The surface this binder covers is mostly β-strand with adjoining loops, where exposed aromatic rings lie among charged and polar side chains. It belongs to a SnoaL-like domain-containing protein from Pseudovibrio, and the sequence shown may be a single domain of that protein.

Target sequence: METAYTIANRINSFFQNLDEGQWKTAQESLFDPVYLEDALCGAEPACQTSPQLAMDRMKAFLTRFDASLHYISNIIVESQEQKACARLYSTRTYHKTGASPPGFLKIYGIYEMSLVNSGGQWQIDFLKFSERFREGSSALLDLEPDAE

Starting minibinder, 84 residues: SLAALLRANPGANLSEEEFVRRIARILKRKFPDIPLEELEEQVRKYGRLFAFSSPERGFFFTFVFPGKKPQGVFIPLEDILAER

The predicted pose of the binder on its target:
């Protein structure tokens, strides 16, 4: 299997696990340490952290909503030996039933990542999101994590 | 690539090899037990894969050396520009 395809599949799986609430499985995609730069998850300024703490931040953010979809596309991967980087477009879509209209928030932006192959497994050691624009209600960002 | 790195910082006016040398000298202070020549080789080999942080204006990379635990490093751009 070609290295670029394997890396793209790892990236797709990471976001799918986040959207499906598979926190431990998603955490296994993260290298220790990992550099996280994501204002929505409270990682602004960016910080080097552990996989567990990075996942705690993401879980706290995502459990504010009753659904999330990280739609990703235009994935470009470069790799050499045990190192790789990737750049991709994303629409981060969040929904909350019963919230004041509109009950959704879409944030359009770019993920930039680096990965390292440790023990035959590609893991993300740098994860950065840069917002371009958004639509919907930013008030959804004020919701409490998993109130129900 | 280092070329992408240099394009992200057009005002620097540094050659690729000068970037390599400065980054390696910074790394030598963080990893004093690794020969400078080996650090230069790592930077030259993997420099195109360095990740850039726009808000913090610096570069991140995880180094993998034989027999050592992988180690992540963040290198501020201003440190590279100040290194002689």
């Amino acid at each position: 299997m070609e290295t670029a395809y394997t890396i793209a599949n790892r990236i797709n799986s990471f976001f799918q696990n986040l959207d499906e609430g598979q926190w431990k499985t998603a955490q296994e995609s993260l290298f220790d340490p990992v550099y996280l730069e994501d204002a929505l998850c409270g990682a602004e300024p960016a910080c080097q952290t552990s996989p567990q703490l990075a996942m705690d931040r993401m879980k706290a953010f995502l459990t504010r909503f009753d659904a999330s979809l990280h739609y990703i596309s235009n994935i470009i991967v470069e790799s050499q030996e045990q190192k790789a980087c990737a750049r991709l477009y994303s629409t981060r879509t969040y929904h909350k039933t019963g919230a004041s209209p509109p009950g959704f928030l879409k944030i359009y932006g770019i993920y930039e990542m680096s990965l390292v192959n440790s023990g035959g497994q590609w893991q993300i050691d740098f994860l950065k999101f840069s917002e371009r624009f958004r639509e919907g209600s930013s008030a959804l960002l004020d919701l409490e994590p998993d109130a129900e | 690539s280092l070329a992408a790195l240099l394009r992200a910082n057009p005002g620097a006016n540094l050659s690729e090899e000068e970037f390599v040398r400065r980054i390696a000298r910074i790394l030598k202070r963080k990893f004093p037990d690794i020969p400078l020549e080996e650090l230069e080789e790592q930077v030259r080999k993997y420099g195109r894969l360095f990740a850039f942080s726009s808000p913090e204006r610096g570069f991140f990379f995880t180094f993998v050396f034989p027999g050592k635990k992988p180690q992540g490093v963040f290198i501020p751009l201003e440190d590279i520009l100040a290194e002689r």

The binder's third helix lies against target Glu78, Gln80, Glu81, Lys83 and Cys85. Its strands and loops cover target Phe31, Tyr35, Glu37, Asp125, Phe126 and Lys128. All structures here are computational predictions, and all outcomes are computed from the modelled interface rather than measured. Each variant makes its swaps in the binder, starting from the best design so far.

We begin with Arg48His and Pro55Trp. Arg48, in the third helix, forms a salt bridge with target Glu78 and a hydrogen bond with target Gln80, while loop residue Pro55 rests on target Glu37. Set against the starting design, this variant is predicted to be a far stronger binder. His48 only grazes the old partners, but Trp55 spreads over target Glu37, Asp38, Ala39, Ala43, Glu44 and Pro45, and binder Ser54 gains a backbone hydrogen bond to target Glu37. The broad indole plausibly outweighs the lost salt bridge, though neither swap is tested alone. Both are carried forward.

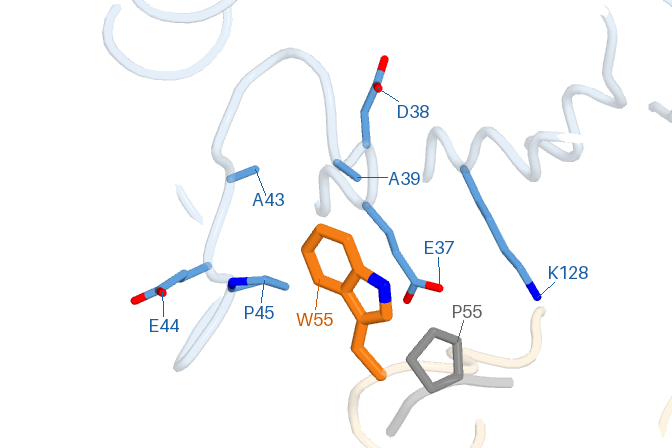
Pro55Trp, with the old side chain gray, the new one orange and target residues blue, including Glu37, Asp38, Ala39 and Pro45. Only one of the repeated predictions is pictured each time, with dashes for its possible hydrogen bonds; some don't hold up in repeat predictions, and the text doesn't count them.

Next come Lys45Gln and Phe52Gln. Lys45, in the third helix, lies against target Gln80 and pairs with the charge of target Glu81. Phe52, in the first strand, makes a backbone hydrogen bond to target Lys128. The change greatly hurts predicted binding and is dropped. Gln52 keeps the backbone bond, while Gln45 hardly reaches either partner. The missing salt bridge may be responsible, as may the missing aromatic ring.

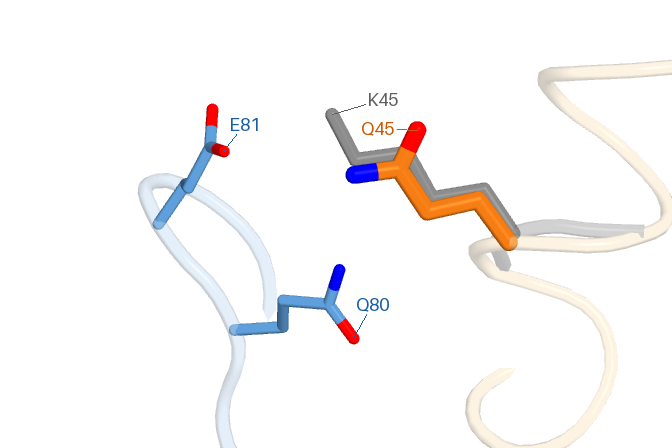
Lys45Gln beside target Gln80 and Glu81.

Consider Phe52Pro with Trp55Pro, replacing the strand residue bonded to target Lys128 and the indole lying over target Glu37 and its neighbours. Relative to the best design so far, predicted affinity is sharply lowered. Pro52 retains the backbone bond, but Pro55 has no lasting contact with the target. Lost packing is a likely cost, and proline also tends to fit poorly in a strand.

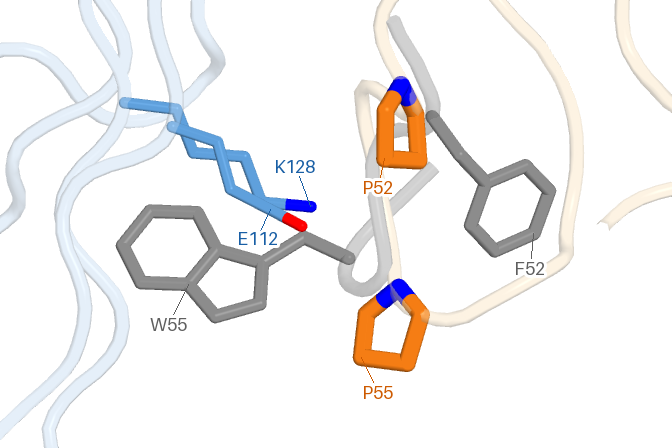
Trp55Pro and Phe52Pro near target Glu112 and Lys128, with the earlier binder overlaid on the variant's pose.

Ser53Thr and Thr62Ala alter two small polar strand residues. Ser53 sits against target Tyr35 and hydrogen-bonds to it and to target Glu37. Thr62 hydrogen-bonds to target Asp125 and, through the backbone, to target Lys83. This variant is modelled as a much weaker binder than the best design so far, and it cannot be placed reliably on the target. Alanine removes a hydroxyl and threonine adds a methyl group that may crowd a snug site, so either swap could be at fault.

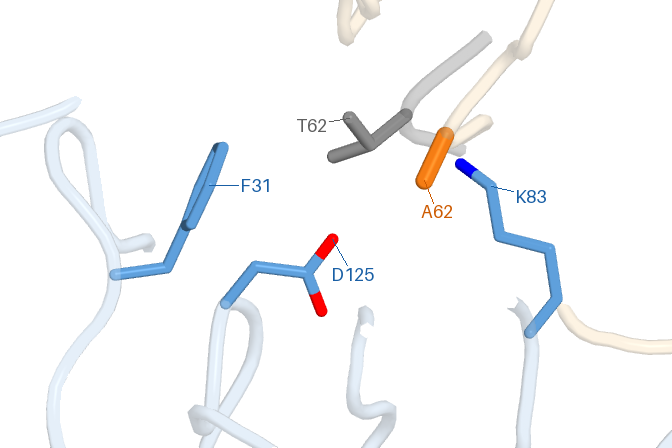
Thr62Ala near target Phe31, Lys83 and Asp125, with the variant overlaid on the earlier pose.

Lys45Ser and Phe52Ile revisit the salt bridge to target Glu81 and the strand residue bonded to target Lys128. The change hurts computed binding badly, leaving no dependable model of the complex. Serine is short and uncharged, so it is unlikely to stand in for lysine. Isoleucine suits strands but may not fill the space of a phenyl ring.

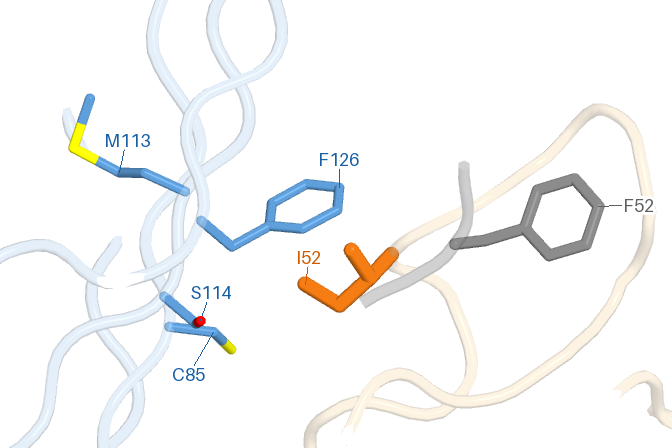
Phe52Ile with target Cys85, Met113, Ser114 and Phe126.

Take Pro70Leu alone, in a binder loop where proline rests against target Phe31. Predicted affinity is lowered relative to the best design so far. Leu70 still meets target Phe31 and also reaches target Ser118, so the contacts do not explain the decline. Proline's rigid ring may help hold the loop in shape.

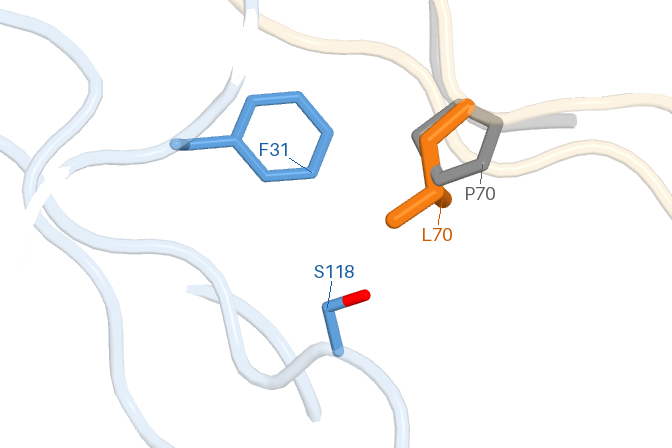
Pro70Leu beside target Phe31 and Ser118.

Lys45Glu with Trp55Pro reverses the charge facing target Glu81 and removes the indole from the patch around target Glu37. The variant is predicted to be a far weaker binder than the best design so far. Its position on the target is too uncertain for contacts to be read, but repulsion between glutamates and the loss of tryptophan packing are both reasonable suspects.

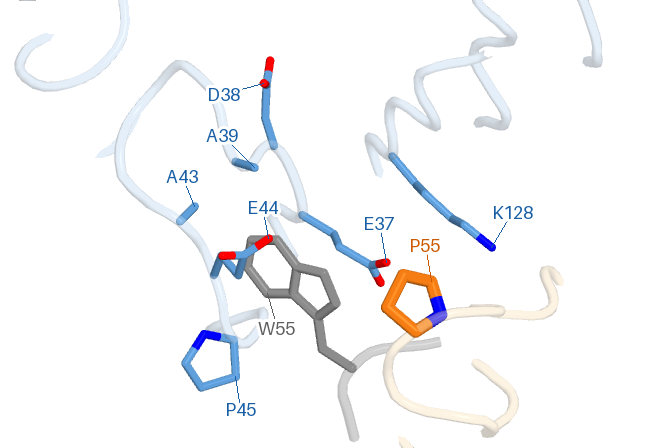
Trp55Pro with target residues including Glu37, Asp38, Ala39 and Pro45.

Pro70Asn puts a small polar residue in place of the loop proline that touches target Phe31. The change hurts predicted binding, although Asn70 keeps that contact. Since a hydrophobic and a polar replacement both fall short, proline's backbone constraint seems a better explanation than side-chain polarity. Pro70 stays.

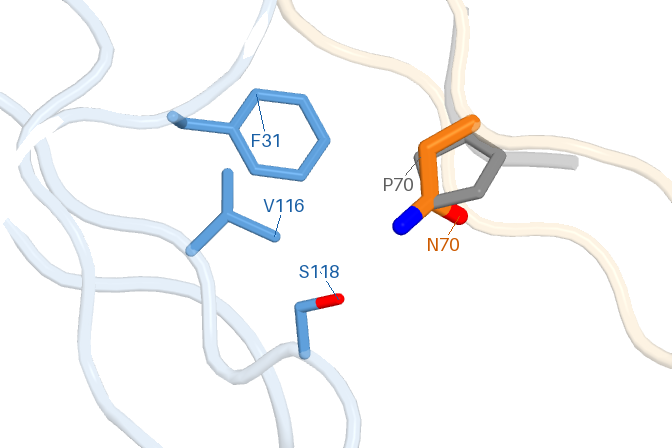
Pro70Asn near target Phe31, Val116 and Ser118.

Now consider His48Phe and Phe61Met. Helical His48 only brushes target Glu78 and Gln80, while Phe61, in the second strand, lies against target Lys83. Modelled affinity is greatly lowered from that of the best design so far. Phe48 now presses on target Gln80 and Met61 still meets target Lys83, but binder Lys45 loses its packing against target Gln80, and binder Trp55 leaves target Pro45. The new ring may displace Lys45, or methionine may be a poor substitute for a flat aromatic group.

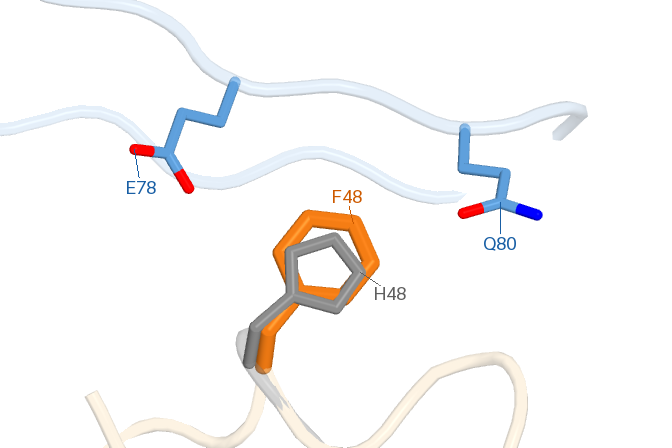
His48Phe beside target Glu78 and Gln80.

Phe61Leu changes only the strand residue lying against target Lys83. Set against the best design so far, this variant is expected to be a much weaker binder, and no trustworthy bound arrangement emerges. Hydrophobicity alone appears insufficient here. The phenyl ring may offer a better face to the lysine's carbon chain or better support the binder's fold, and either reading also fits the methionine variant.

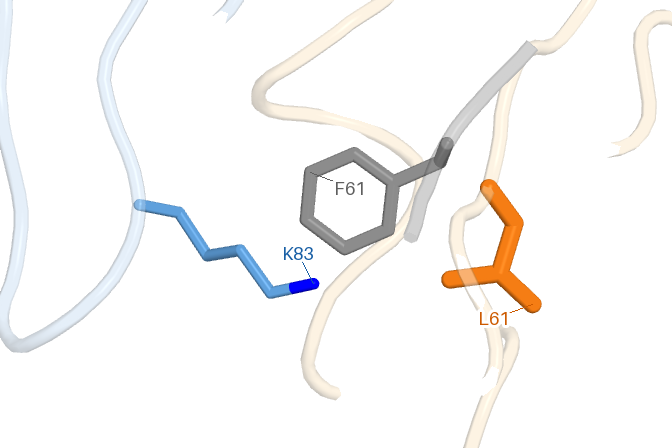
Phe61Leu next to target Lys83.

Phe60Tyr adds a hydroxyl to the neighbouring strand residue, whose ring currently contacts target Gln48, Asp125 and Phe126. The change helps predicted binding and is carried forward. Tyr60 nestles against target Tyr35, Asp125 and Phe126 and hydrogen-bonds to target Gln48, although binder Trp55 loses touch with target Pro45. The likely benefit is that tyrosine preserves aromatic packing while giving a nearby amide a polar partner.

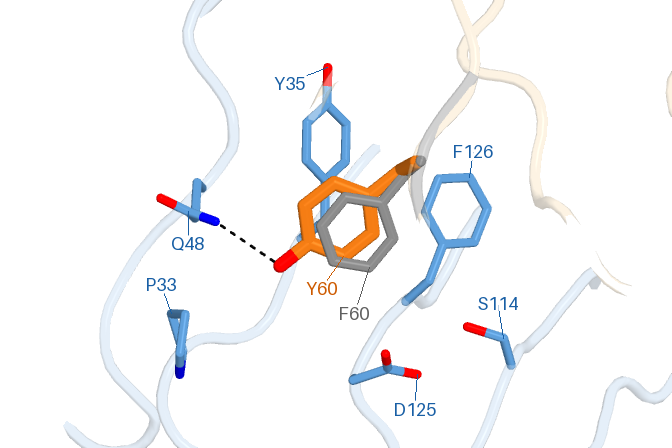
Phe60Tyr among target residues including Tyr35, Gln48, Asp125 and Phe126.

Turn to Thr62Glu with Val64Trp. Thr62 touches target Phe31 as well as bonding to target Lys83 and Asp125, and loop residue Val64 just skims target Lys83 and Val116. Relative to the best design so far, now carrying Tyr60, predicted affinity is steeply lowered. The binder's placement is uncertain. Glutamate would bring negative charge close to target Asp125, and tryptophan may be too bulky for its site.

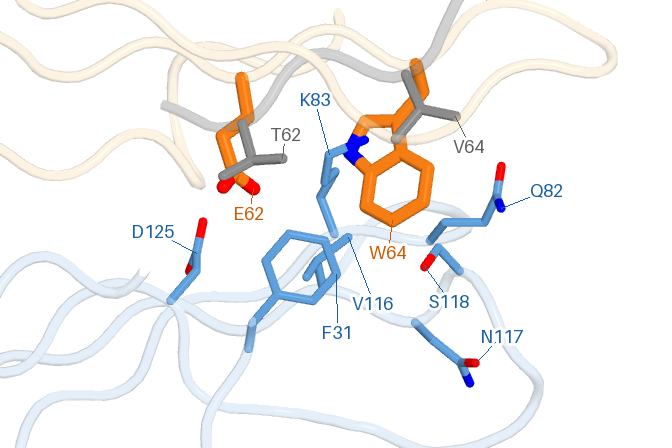
Thr62Glu and Val64Trp near target Phe31, Lys83, Val116 and Asp125, with the variant overlaid on the earlier pose.

Phe50Pro falls in the link between the binder's third helix and first strand, where phenylalanine makes no consistent target contact. The change severely hurts computed binding, and the complex cannot be modelled with confidence. Lost contacts offer no explanation. Proline may distort the link, or the ring may be needed within the binder to position the interface residues on either side.

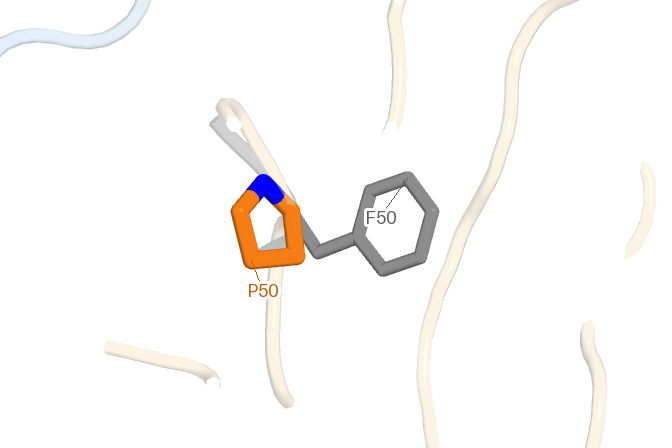
Phe50Pro, with no target residue near enough to draw.

Leu2Tyr alters a first-helix residue with no stable target contact, and its companion Glu56Arg replaces a loop residue hydrogen-bonded to target Tyr35. This variant is predicted to be a far weaker binder than the best design so far. Tyr2 remains unengaged, while Arg56 forms a salt bridge with target Glu112 but also approaches the positive charge of target Lys128. The binder shifts, separating its Leu49 from target Ala84 and its Tyr60 from target Asp125. The new salt bridge seems not to repay the repulsion and disturbed packing, though a role for Tyr2 is not excluded.

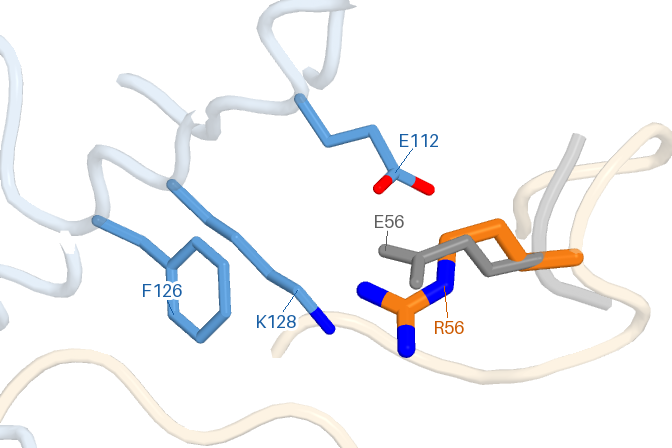
Glu56Arg near target Glu112, Phe126 and Lys128, with the earlier binder overlaid on the variant's pose.

Consider Tyr60Phe and Pro70Met, which remove the hydroxyl bonded to target Gln48 and the proline resting on target Phe31. Expected affinity is lowered relative to the best design so far. Phe60 keeps its packing without the hydrogen bond, and Met70 touches target Phe31, Val116 and Ser118. Binder Trp55 regains target Pro45 but loses a backbone bond to target Glu37, and binder Leu49 parts from target Ala84. The earlier single swaps at both positions suggest that each change contributes.

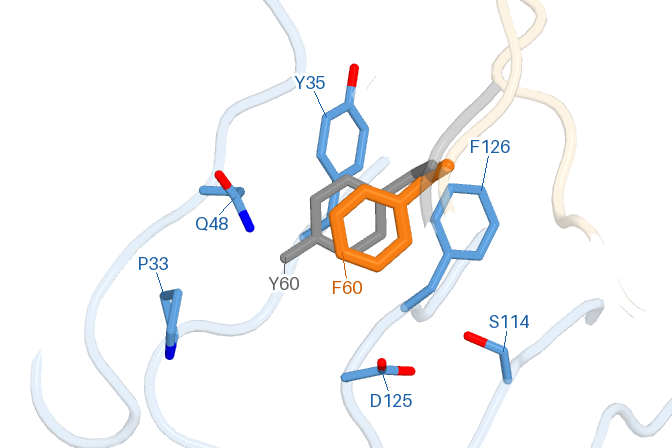
Tyr60Phe among target residues including Tyr35, Gln48, Asp125 and Phe126.

Ile23Val and Leu77Ile are conservative swaps in the binder's second and fourth helices, at positions without sustained target contact. The variant is modelled as a stronger binder than the best design so far, and both swaps are kept. Neither new residue engages the target, and binder Trp55 loses its backbone bond to target Glu37, so the contacts do not account for the gain. A subtle adjustment of the binder's internal packing is possible.

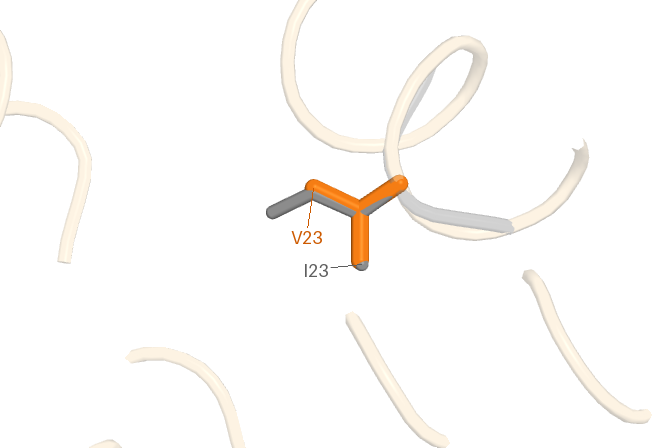
Ile23Val, with no target residue close enough to show.

The overall best design carries Ile23Val, Arg48His, Pro55Trp, Phe60Tyr and Leu77Ile. It is predicted to bind far better than the start, with a confidently modelled interface.

Final sequence: SLAALLRANPGANLSEEEFVRRVARILKRKFPDIPLEELEEQVRKYGHLFAFSSWERGFYFTFVFPGKKPQGVFIPIEDILAER

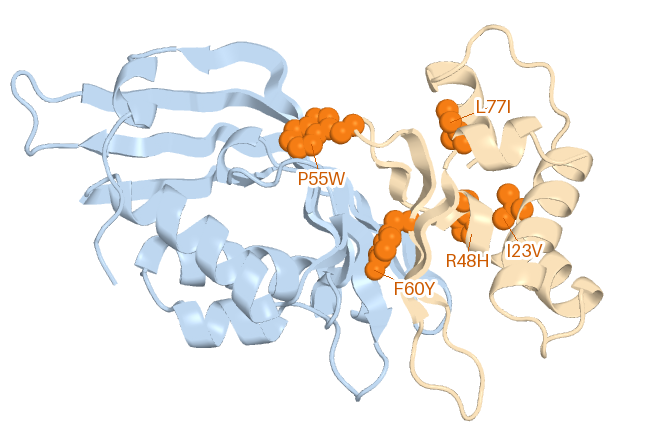
The whole final complex, with the target pale blue, the binder pale orange and side chains that differ from the start as orange spheres.

Against this target, the predictions favor aromatic side chains framed by well-placed polar groups. Single swaps give the clearest support to binder Tyr60, which packs by target Tyr35 and Phe126 and bonds to target Gln48, to binder Phe61 against target Lys83, and to binder Pro70 against target Phe31. Paired swaps suggest a broad ring at binder position 55 over target Glu37, Asp38 and Ala39, and a positive charge at binder position 45 facing target Glu81. They also support keeping the binder's Phe52, its Glu56, and the small hydroxyl side chains of its Ser53 and Thr62, which bond to target Glu37 and Asp125 respectively. Binder Tyr46, Leu49, Ala51, Ser54 and Phe74 supply further contacts, but no alternatives are tested.

The predictions argue against proline at binder position 50 and, less directly, against acidic residues at 45 or 62, arginine at 56 and great bulk at 64. They also caution against chasing extra contacts for their own sake, since longer side chains at binder position 70 reach more of the target in variants whose predicted binding is weaker.